# A nanobody against a phosphatase domain

## The starting design

The starting design is a nanobody modelled against a phosphotyrosine protein phosphatase I domain-containing protein from Candidatus Uhrbacteria bacterium. All structures and binding effects here are computed, not measured.

Target: MGMKILTMCAFGKNRSRYLAEYLEKKGYDTDFAGVCQDHDEVQEKIDVADVIIAVHPDIKEQLQLWYDVKQKMIIGLNVEDRPEVVLPEGKTLDGEAWGDFQEKEVYPKLIKDIEERLK

Starting binder: QVQLVESGGGLVQPGGSLRLSCVDSRSIFSIAMSNWYRQAPGKERELVAALSPNGRTRYADSVKGRFTISRDNAKNTVYLQMRDLKPEDTAVYYCNLFVDSGSDYFPWGQGTQVTVSS

The predicted pose of the binder on its target:
């Protein structure tokens, strides 16, 4: 069956892109987007998707607020990538450190969450 | 030390109005998705209004027609204008941003209390 999966994060650059690429390598038909991207472009991706995976409850809430999701299945993960929530209070990251944080701390948790859901 | 500061809450009678402010020291509201949330006692935080970088707005059904989100980039401020307030609007209100790149998030502030009672 040609089930189309759309992964969603804030800007479509990190969590959703990484997850979509991961699932594509496992044989799923995937796309990705961010709730903050161009509304018409994101709505088109939603319209053709069968399942939407929101990487965080905040993203799921924004998705349902901004877009017409009709009756599509929405799977909510709980993967935070805000350093101040994950790291010591007040700490911020920039540039290369931000990218390293994504690769070392965020993406592994994303994969763990989705694998538990695929069982 | 980057932190969003909410203000403008208070005690108001049903049908009243309040304007909340969210101030940030960085000039990033023009490139941010700006959000207002609220949390009533014993309930989970809920998103009530959002404003995109290009000016689109969205509102929870419970506040449509009564609340208006806006921003003033020159003052680094996002507002939530609340009209026709009801007891069920009683909550602590928080602002937060989605920002693309680097340090692209803000920690939750203390919020501002809105109490609607007769």
């Amino acid at each position: 069956m040609g089930m189309k999966i759309l992964t969603m994060c804030a800007f479509g650059k990190n969590r959703s892109r990484y997850l979509a690429e991961y699932l594509e390598k496992k044989g799923y038909d995937t796309d990705f987007a961010g709730v903050c991207q161009d509304h018409d472009e994101v709505q088109e991706k939603i319209d053709v998707a069968d399942v939407i995976i929101a990487v965080h409850p905040d993203i799921k809430e924004q998705l349902q607020l901004w877009y017409d999701v009709k009756q599509k299945m929405i799977i909510g993960l709980n993967v935070e990538d805000r350093p101040e929530v994950v790291l010591p209070e007040g700490k911020t990251l920039d540039g290369e450190a931000w990218g390293d944080f994504q690769e070392k701390e965020v993406y592994p948790k994303l994969i763990k969450d989705i694998e538990e859901r695929l069982k | 030390q980057v932190q969003l500061v909410e203000s403008g809450g208070g005690l108001v009678q049903p049908g009243g109005s309040l304007r909340l402010s969210c101030v940030d020291s960085r000039s990033i509201f023009s490139i941010a998705m700006s959000n207002w949330y609220r949390q009533a006692p014993g309930k989970e935080r809920e998103l009530v209004a959002a404003l995109s970088p290009n000016g689109r707005t969205r509102y929870a059904d419970s506040v449509k027609g009564r609340f208006t989100i806006s921003r003033d980039n020159a003052k680094n401020t996002v507002y939530l204008q609340m009209r026709d307030l009801k007891p069920e609007d009683t909550a602590v209100y928080y602002c937060n941003l989605f920002v693309d790149s680097g340090s692209d998030y803000f920690p939750w502030g203390q919020g501002t209390q809105v109490t609607v009672s007769s």

Numbering is sequential along each chain, with no antibody scheme applied.

The binder's CDR2 gathers around target W66 through A50, S52, R56 and R58. Binder N35 hydrogen-bonds to target Q62, and framework L47 lies against target E61, Q62 and L65. In CDR3, F98 sits among target A10, F11, V35, C36, I59 and Q62, while D100 forms a salt bridge with target K13.

Each mutant is made from the best design so far and compared with it. Mutations are always in the binder.

## The CDR2 and CDR3 contacts

The first mutant combines A50F and Y105F, and its predicted hold on the target is looser. Binder A50 rests on target W66, and Y105 on target P83. A phenyl ring may not fit where alanine's methyl does, but the mutant has no reliable pose in which to check.

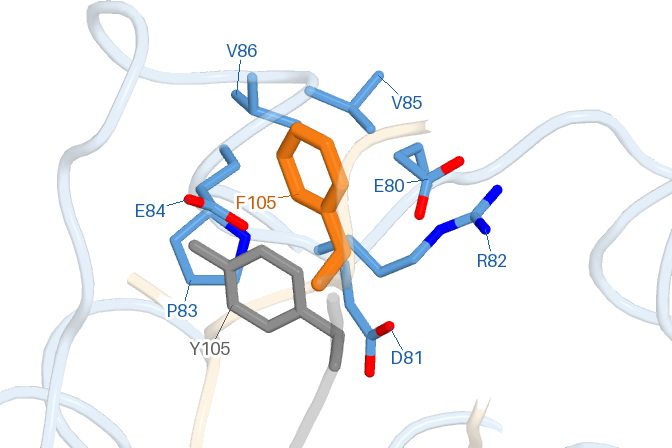
Y105F near target R82, P83 and E84, overlaid on the earlier design's pose, with the old side chain gray, the new one orange and target residues blue. Only one of the repeated predictions is pictured each time, with dashes for its possible hydrogen bonds; the text counts only contacts that most of the models share.

After T57M and P107R, predicted binding is unchanged. Either side chain at 57 only grazes target W66. R107 largely loses proline's packing on target E84, despite their opposite charges, while binder G102 and D104 gain hydrogen bonds to target N14 and A10. These changes may cancel.

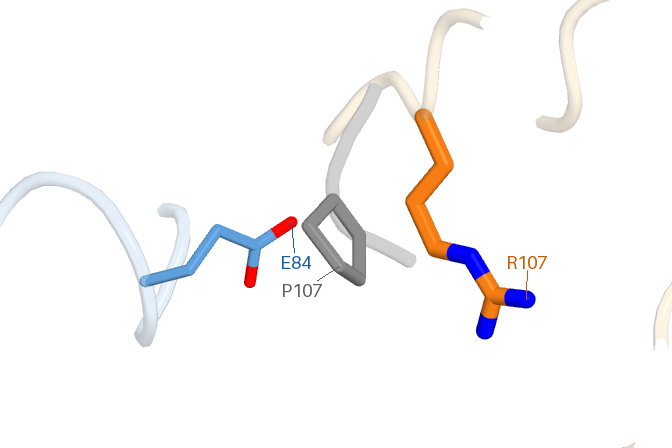
P107R beside target E84.

Against the best design so far, R58A, D100E and G102D together confer greatly improved predicted binding. Binder A58 gives up arginine's hydrogen bonds to target H39 and the W66 backbone but still packs on L65 and W66. E100 keeps the contacts with target F11 and K13, and D102 has no lasting partner. These contacts do not explain the gain. All three mutations are carried forward.

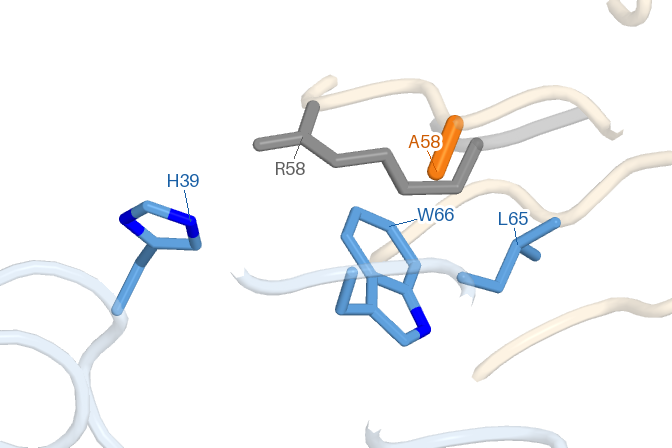
R58A with target H39, L65 and W66.

## Binder position 98 and the CDR3 loop

The mutant with A58Y and F98T is predicted to bind far worse. Threonine removes the ring that lies against target F11, C36 and Q62, while tyrosine adds bulk beside target L65 and W66. Either could be responsible, and the model finds no convincing pose.

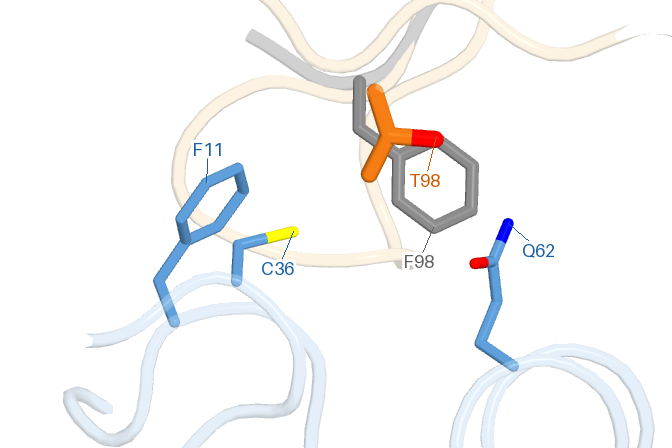
F98T, overlaid on the earlier design's pose, with target F11, C36 and Q62.

With F98R and Y105W, the modelled hold is much looser. Binder R98 forms a salt bridge with target D58, but loses C36 and Q62 and comes close to the positive R15. W105 keeps target R82 and loses E84. One new ion pair probably cannot repay lost packing and a nearby like charge.

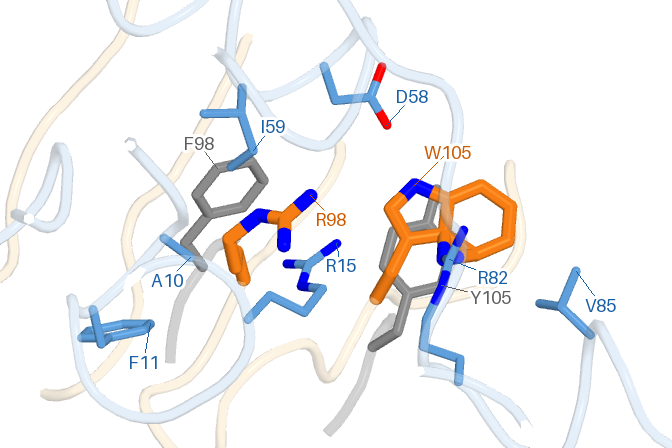
F98R and Y105W among target A10, F11, R15, D58, I59 and R82.

Predicted binding after P53R and F98W is improved. Neither residue at binder position 53 makes a steady contact. Binder W98 keeps target C36 and Q62 and exchanges F11 for A10, V35 and I59. Binder A32 now meets target F11 and C36, and S101 hydrogen-bonds to target K13, though E100 and Y105 lose some packing. The larger ring plausibly fills the site better, but it is not tested alone. Both mutations are kept.

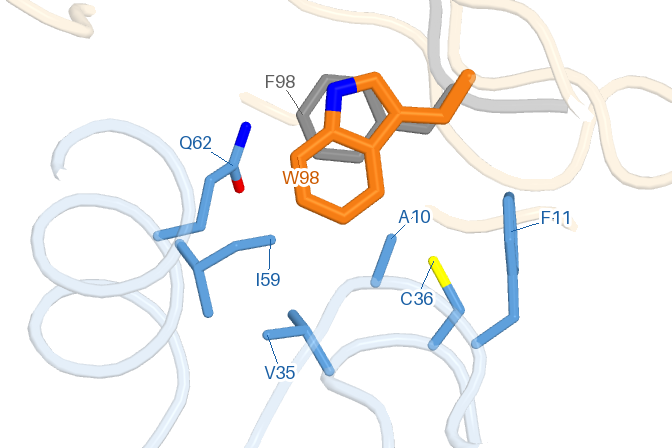
F98W among target A10, F11, V35, C36, I59 and Q62.

S103V with F106T confers diminished binding in the model. Valine lacks the hydroxyl that binder S103 offers to the backbone of target L93, and it shifts from target W98 to D94. Binder F106 packs on target A10, F11 and R82, with a backbone hydrogen bond to E84, whereas threonine merely brushes E84. Losing both anchors may unsettle the loop.

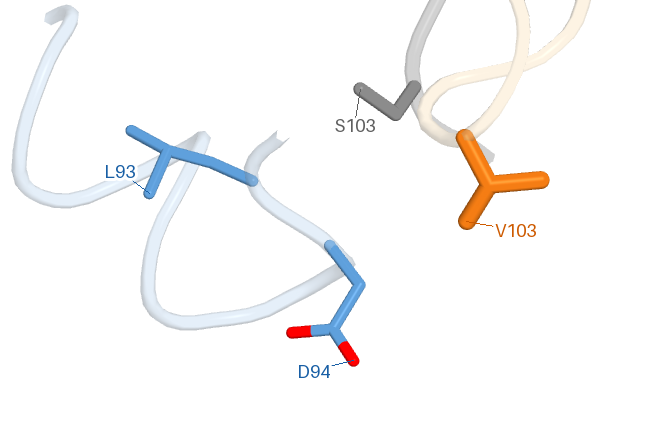
S103V near target L93 and D94, with the old binder overlaid on the new pose.

## The surface around target Q62 and W66

The L51W and S52R mutant is predicted to bind about as well as the best design so far. Position 51 stays marginal to target W66. Binder R52 keeps serine's contact with W66 and adds hydrogen bonds to target Y67 and the backbone of C36 and Q37. The cost of desolvating and ordering an arginine may offset these bonds. Neither mutation is kept.

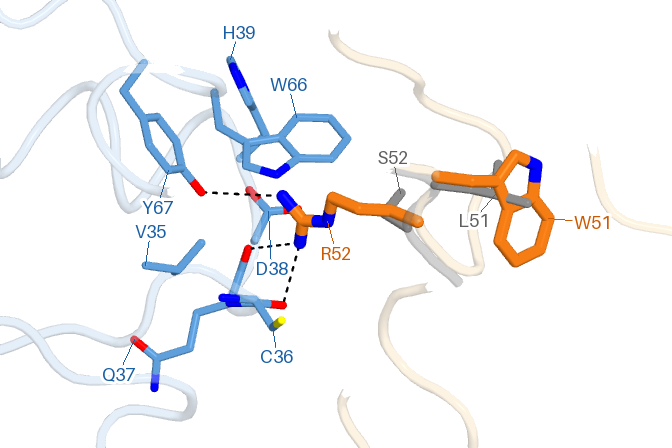
S52R and L51W near target C36, Q37, W66 and Y67.

Next come N35L and L51F, and the predicted hold is far looser. Leucine cannot replace the hydrogen bond from binder N35 to target Q62. Binder Y37 also loses its bond to Q62, and R45 and E100 lose salt bridges with target D58 and K13. Since F51 remains at the fringe of target W66, the polar loss at 35 is the likelier cause.

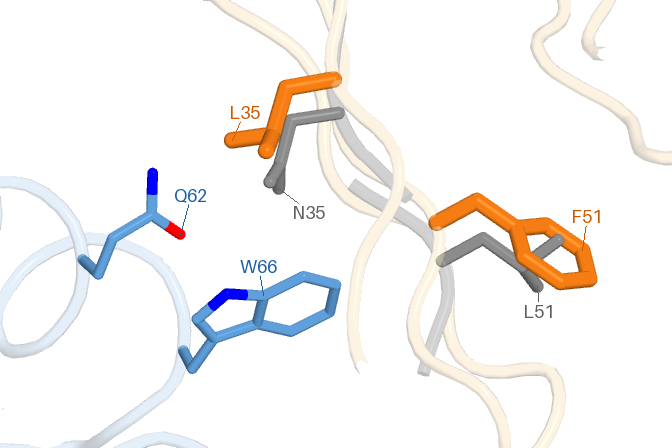
N35L and L51F with target Q62 and W66.

After N35H, R56Y and E100R, computed binding is sharply reduced. Binder H35 still hydrogen-bonds to target Q62, but Y37 and L47 lose their contacts with it, perhaps displaced by the ring. Y56 packs on target H39 and W66 as arginine does. R100 turns a salt bridge with target K13 into a meeting of like charges, a plausible penalty.

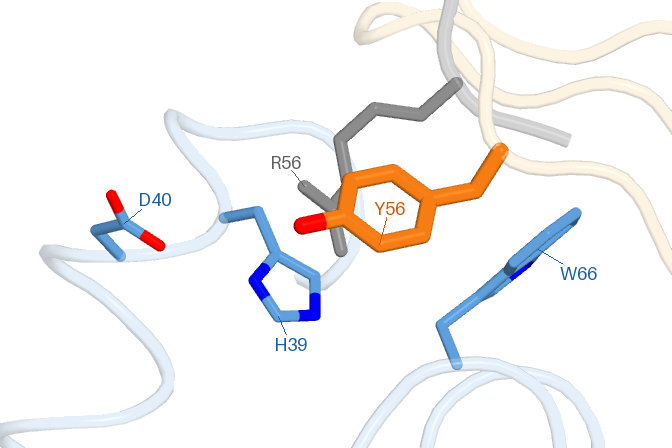
R56Y near target H39, D40 and W66.

R56Y, A58V and E100R together confer greatly diminished predicted binding, and no dependable pose emerges. The charge facing target K13 is again reversed, and branched valine may crowd target L65 and W66. Because R56Y accompanies E100R both times, their effects cannot be separated.

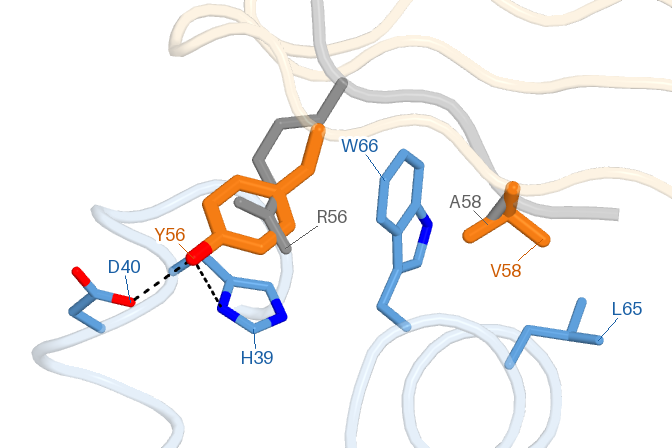
R56Y and A58V near target H39, D40, L65 and W66.

The mutant carrying L51P, S52T and F106H is predicted to bind much worse, and its placement is uncertain. Proline may distort the strand that sets binder position 52 against target W66. Histidine is also more polar than the phenylalanine lying on target A10, F11 and R82. Both explanations are conjecture.

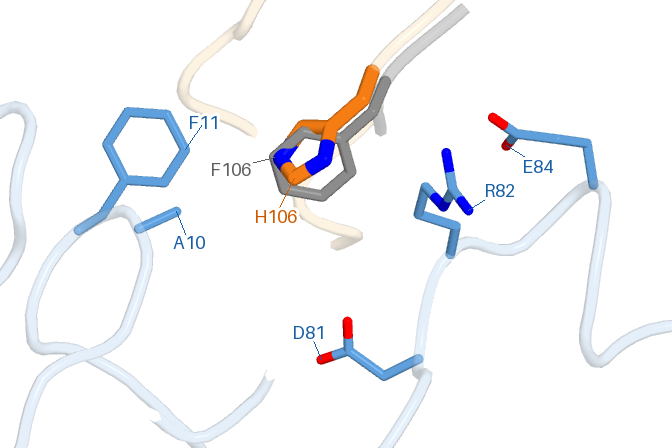
F106H near target A10, F11, R82 and E84.

With R56W, T57L and V99M, the expected hold is looser. Binder W56 still packs on target H39 and W66, while positions 57 and 99 remain only lightly in touch with target W66 and F11. The contacts give no clear reason, though removing a positive charge near target D40 might matter.

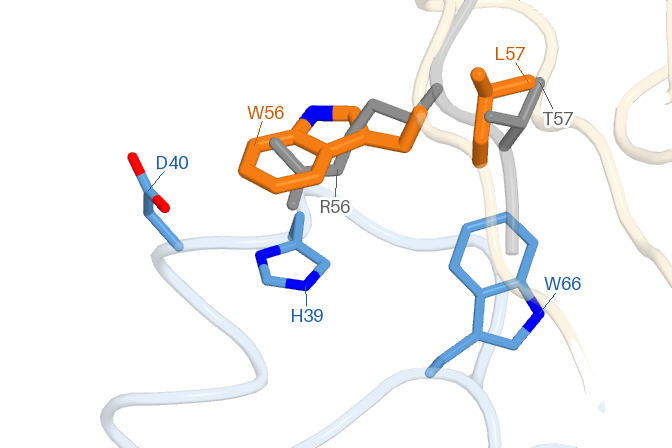
R56W and T57L near target H39, D40 and W66.

Predicted binding after N35S and A58G is reduced. Binder S35 preserves the hydrogen bond to target Q62, but G58 nearly loses contact with target L65 and W66. Binder S103 also loses its bond to target L93. Alanine's single methyl may therefore supply useful packing.

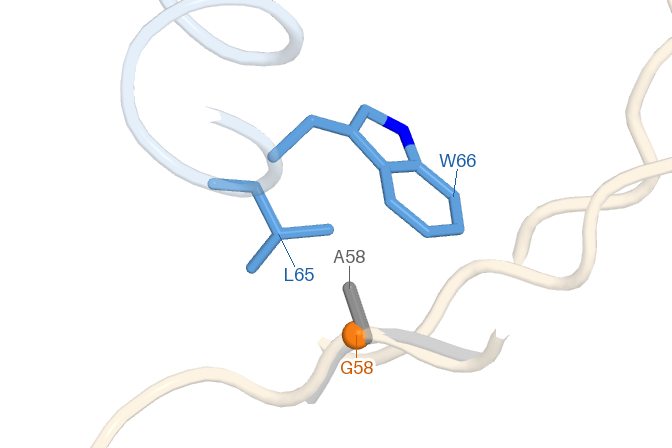
A58G beside target L65 and W66.

## Beside target C36 and F11

M33V with N54S confers improved predicted binding. The shorter binder V33 keeps target C36 and releases W66, and position 54 has no steady partner before or after. Binder R53 gains a hydrogen bond to the backbone of target C36, and binder W98 reaches target D58, while binder A32 and R56 lose packing. The benefit may come from this resettling of neighbors. Both mutations are carried forward.

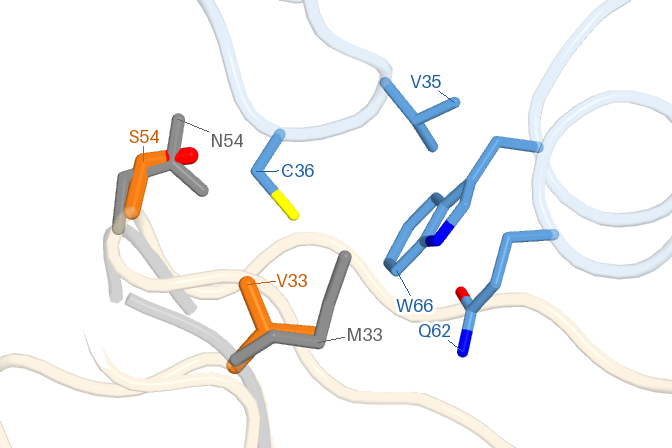
M33V and N54S near target V35, C36, Q62 and W66.

The Y59R and F106Y mutant is judged equivalent in predicted binding, so neither mutation is kept. Binder position 59 only skims target L65 either way. Y106 retains target F11, R82 and the backbone hydrogen bond to E84, trading packing on A10 for E84. The site appears to tolerate the added hydroxyl.

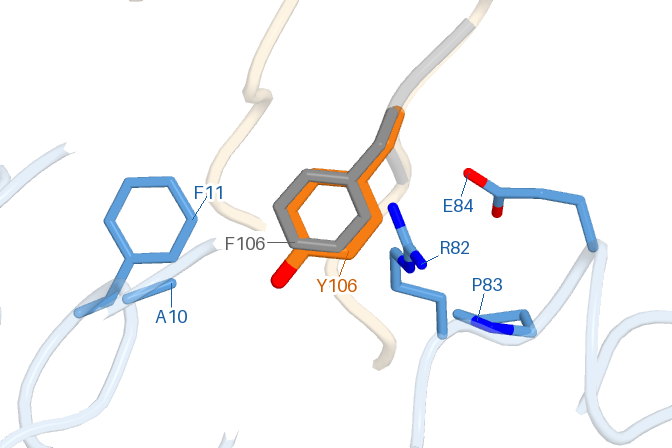
F106Y among target A10, F11, R82, P83 and E84.

## What this target wants

The best design overall carries M33V, P53R, N54S, R58A, F98W, D100E and G102D. It has a confidently modelled interface and is predicted to bind far better than the start.

Final binder: QVQLVESGGGLVQPGGSLRLSCVDSRSIFSIAVSNWYRQAPGKERELVAALSRSGRTAYADSVKGRFTISRDNAKNTVYLQMRDLKPEDTAVYYCNLWVESDSDYFPWGQGTQVTVSS

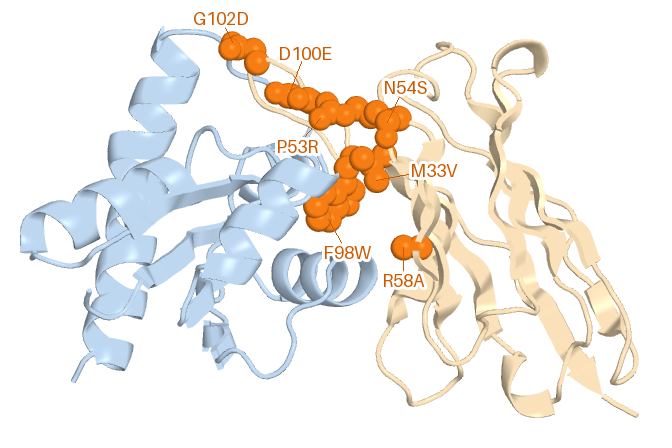
The final complex, with the target pale blue, the binder pale orange and side chains that differ from the start as orange spheres.

Since every mutant combines mutations, preferences at single positions are inferences. The predictions favor two aromatic anchors in the binder: tryptophan at 98, against target A10, C36, I59 and Q62, and phenylalanine or tyrosine at 106, against target F11 and R82. They also favor hydrogen bonds to target Q62 from binder N35 and Y37, with L47 packed alongside.

Around target L65 and W66, they favor alanine at binder positions 50 and 58, with the shorter valine at 33 beside target C36. Charges mostly complement the target: in the final model, binder R56 pairs with target D40, and binder D104 pairs with target K13 while E100 packs on target F11. The acidic binder D102, close to target D94, is an exception.

The predictions argue against arginine at binder positions 98 or 100, near target R15 and K13, and against leucine at 35, glycine at 58 or loss of either aromatic anchor. Larger side chains at the barely engaged binder positions 51, 57 and 99 bring no predicted gain in the combinations tried.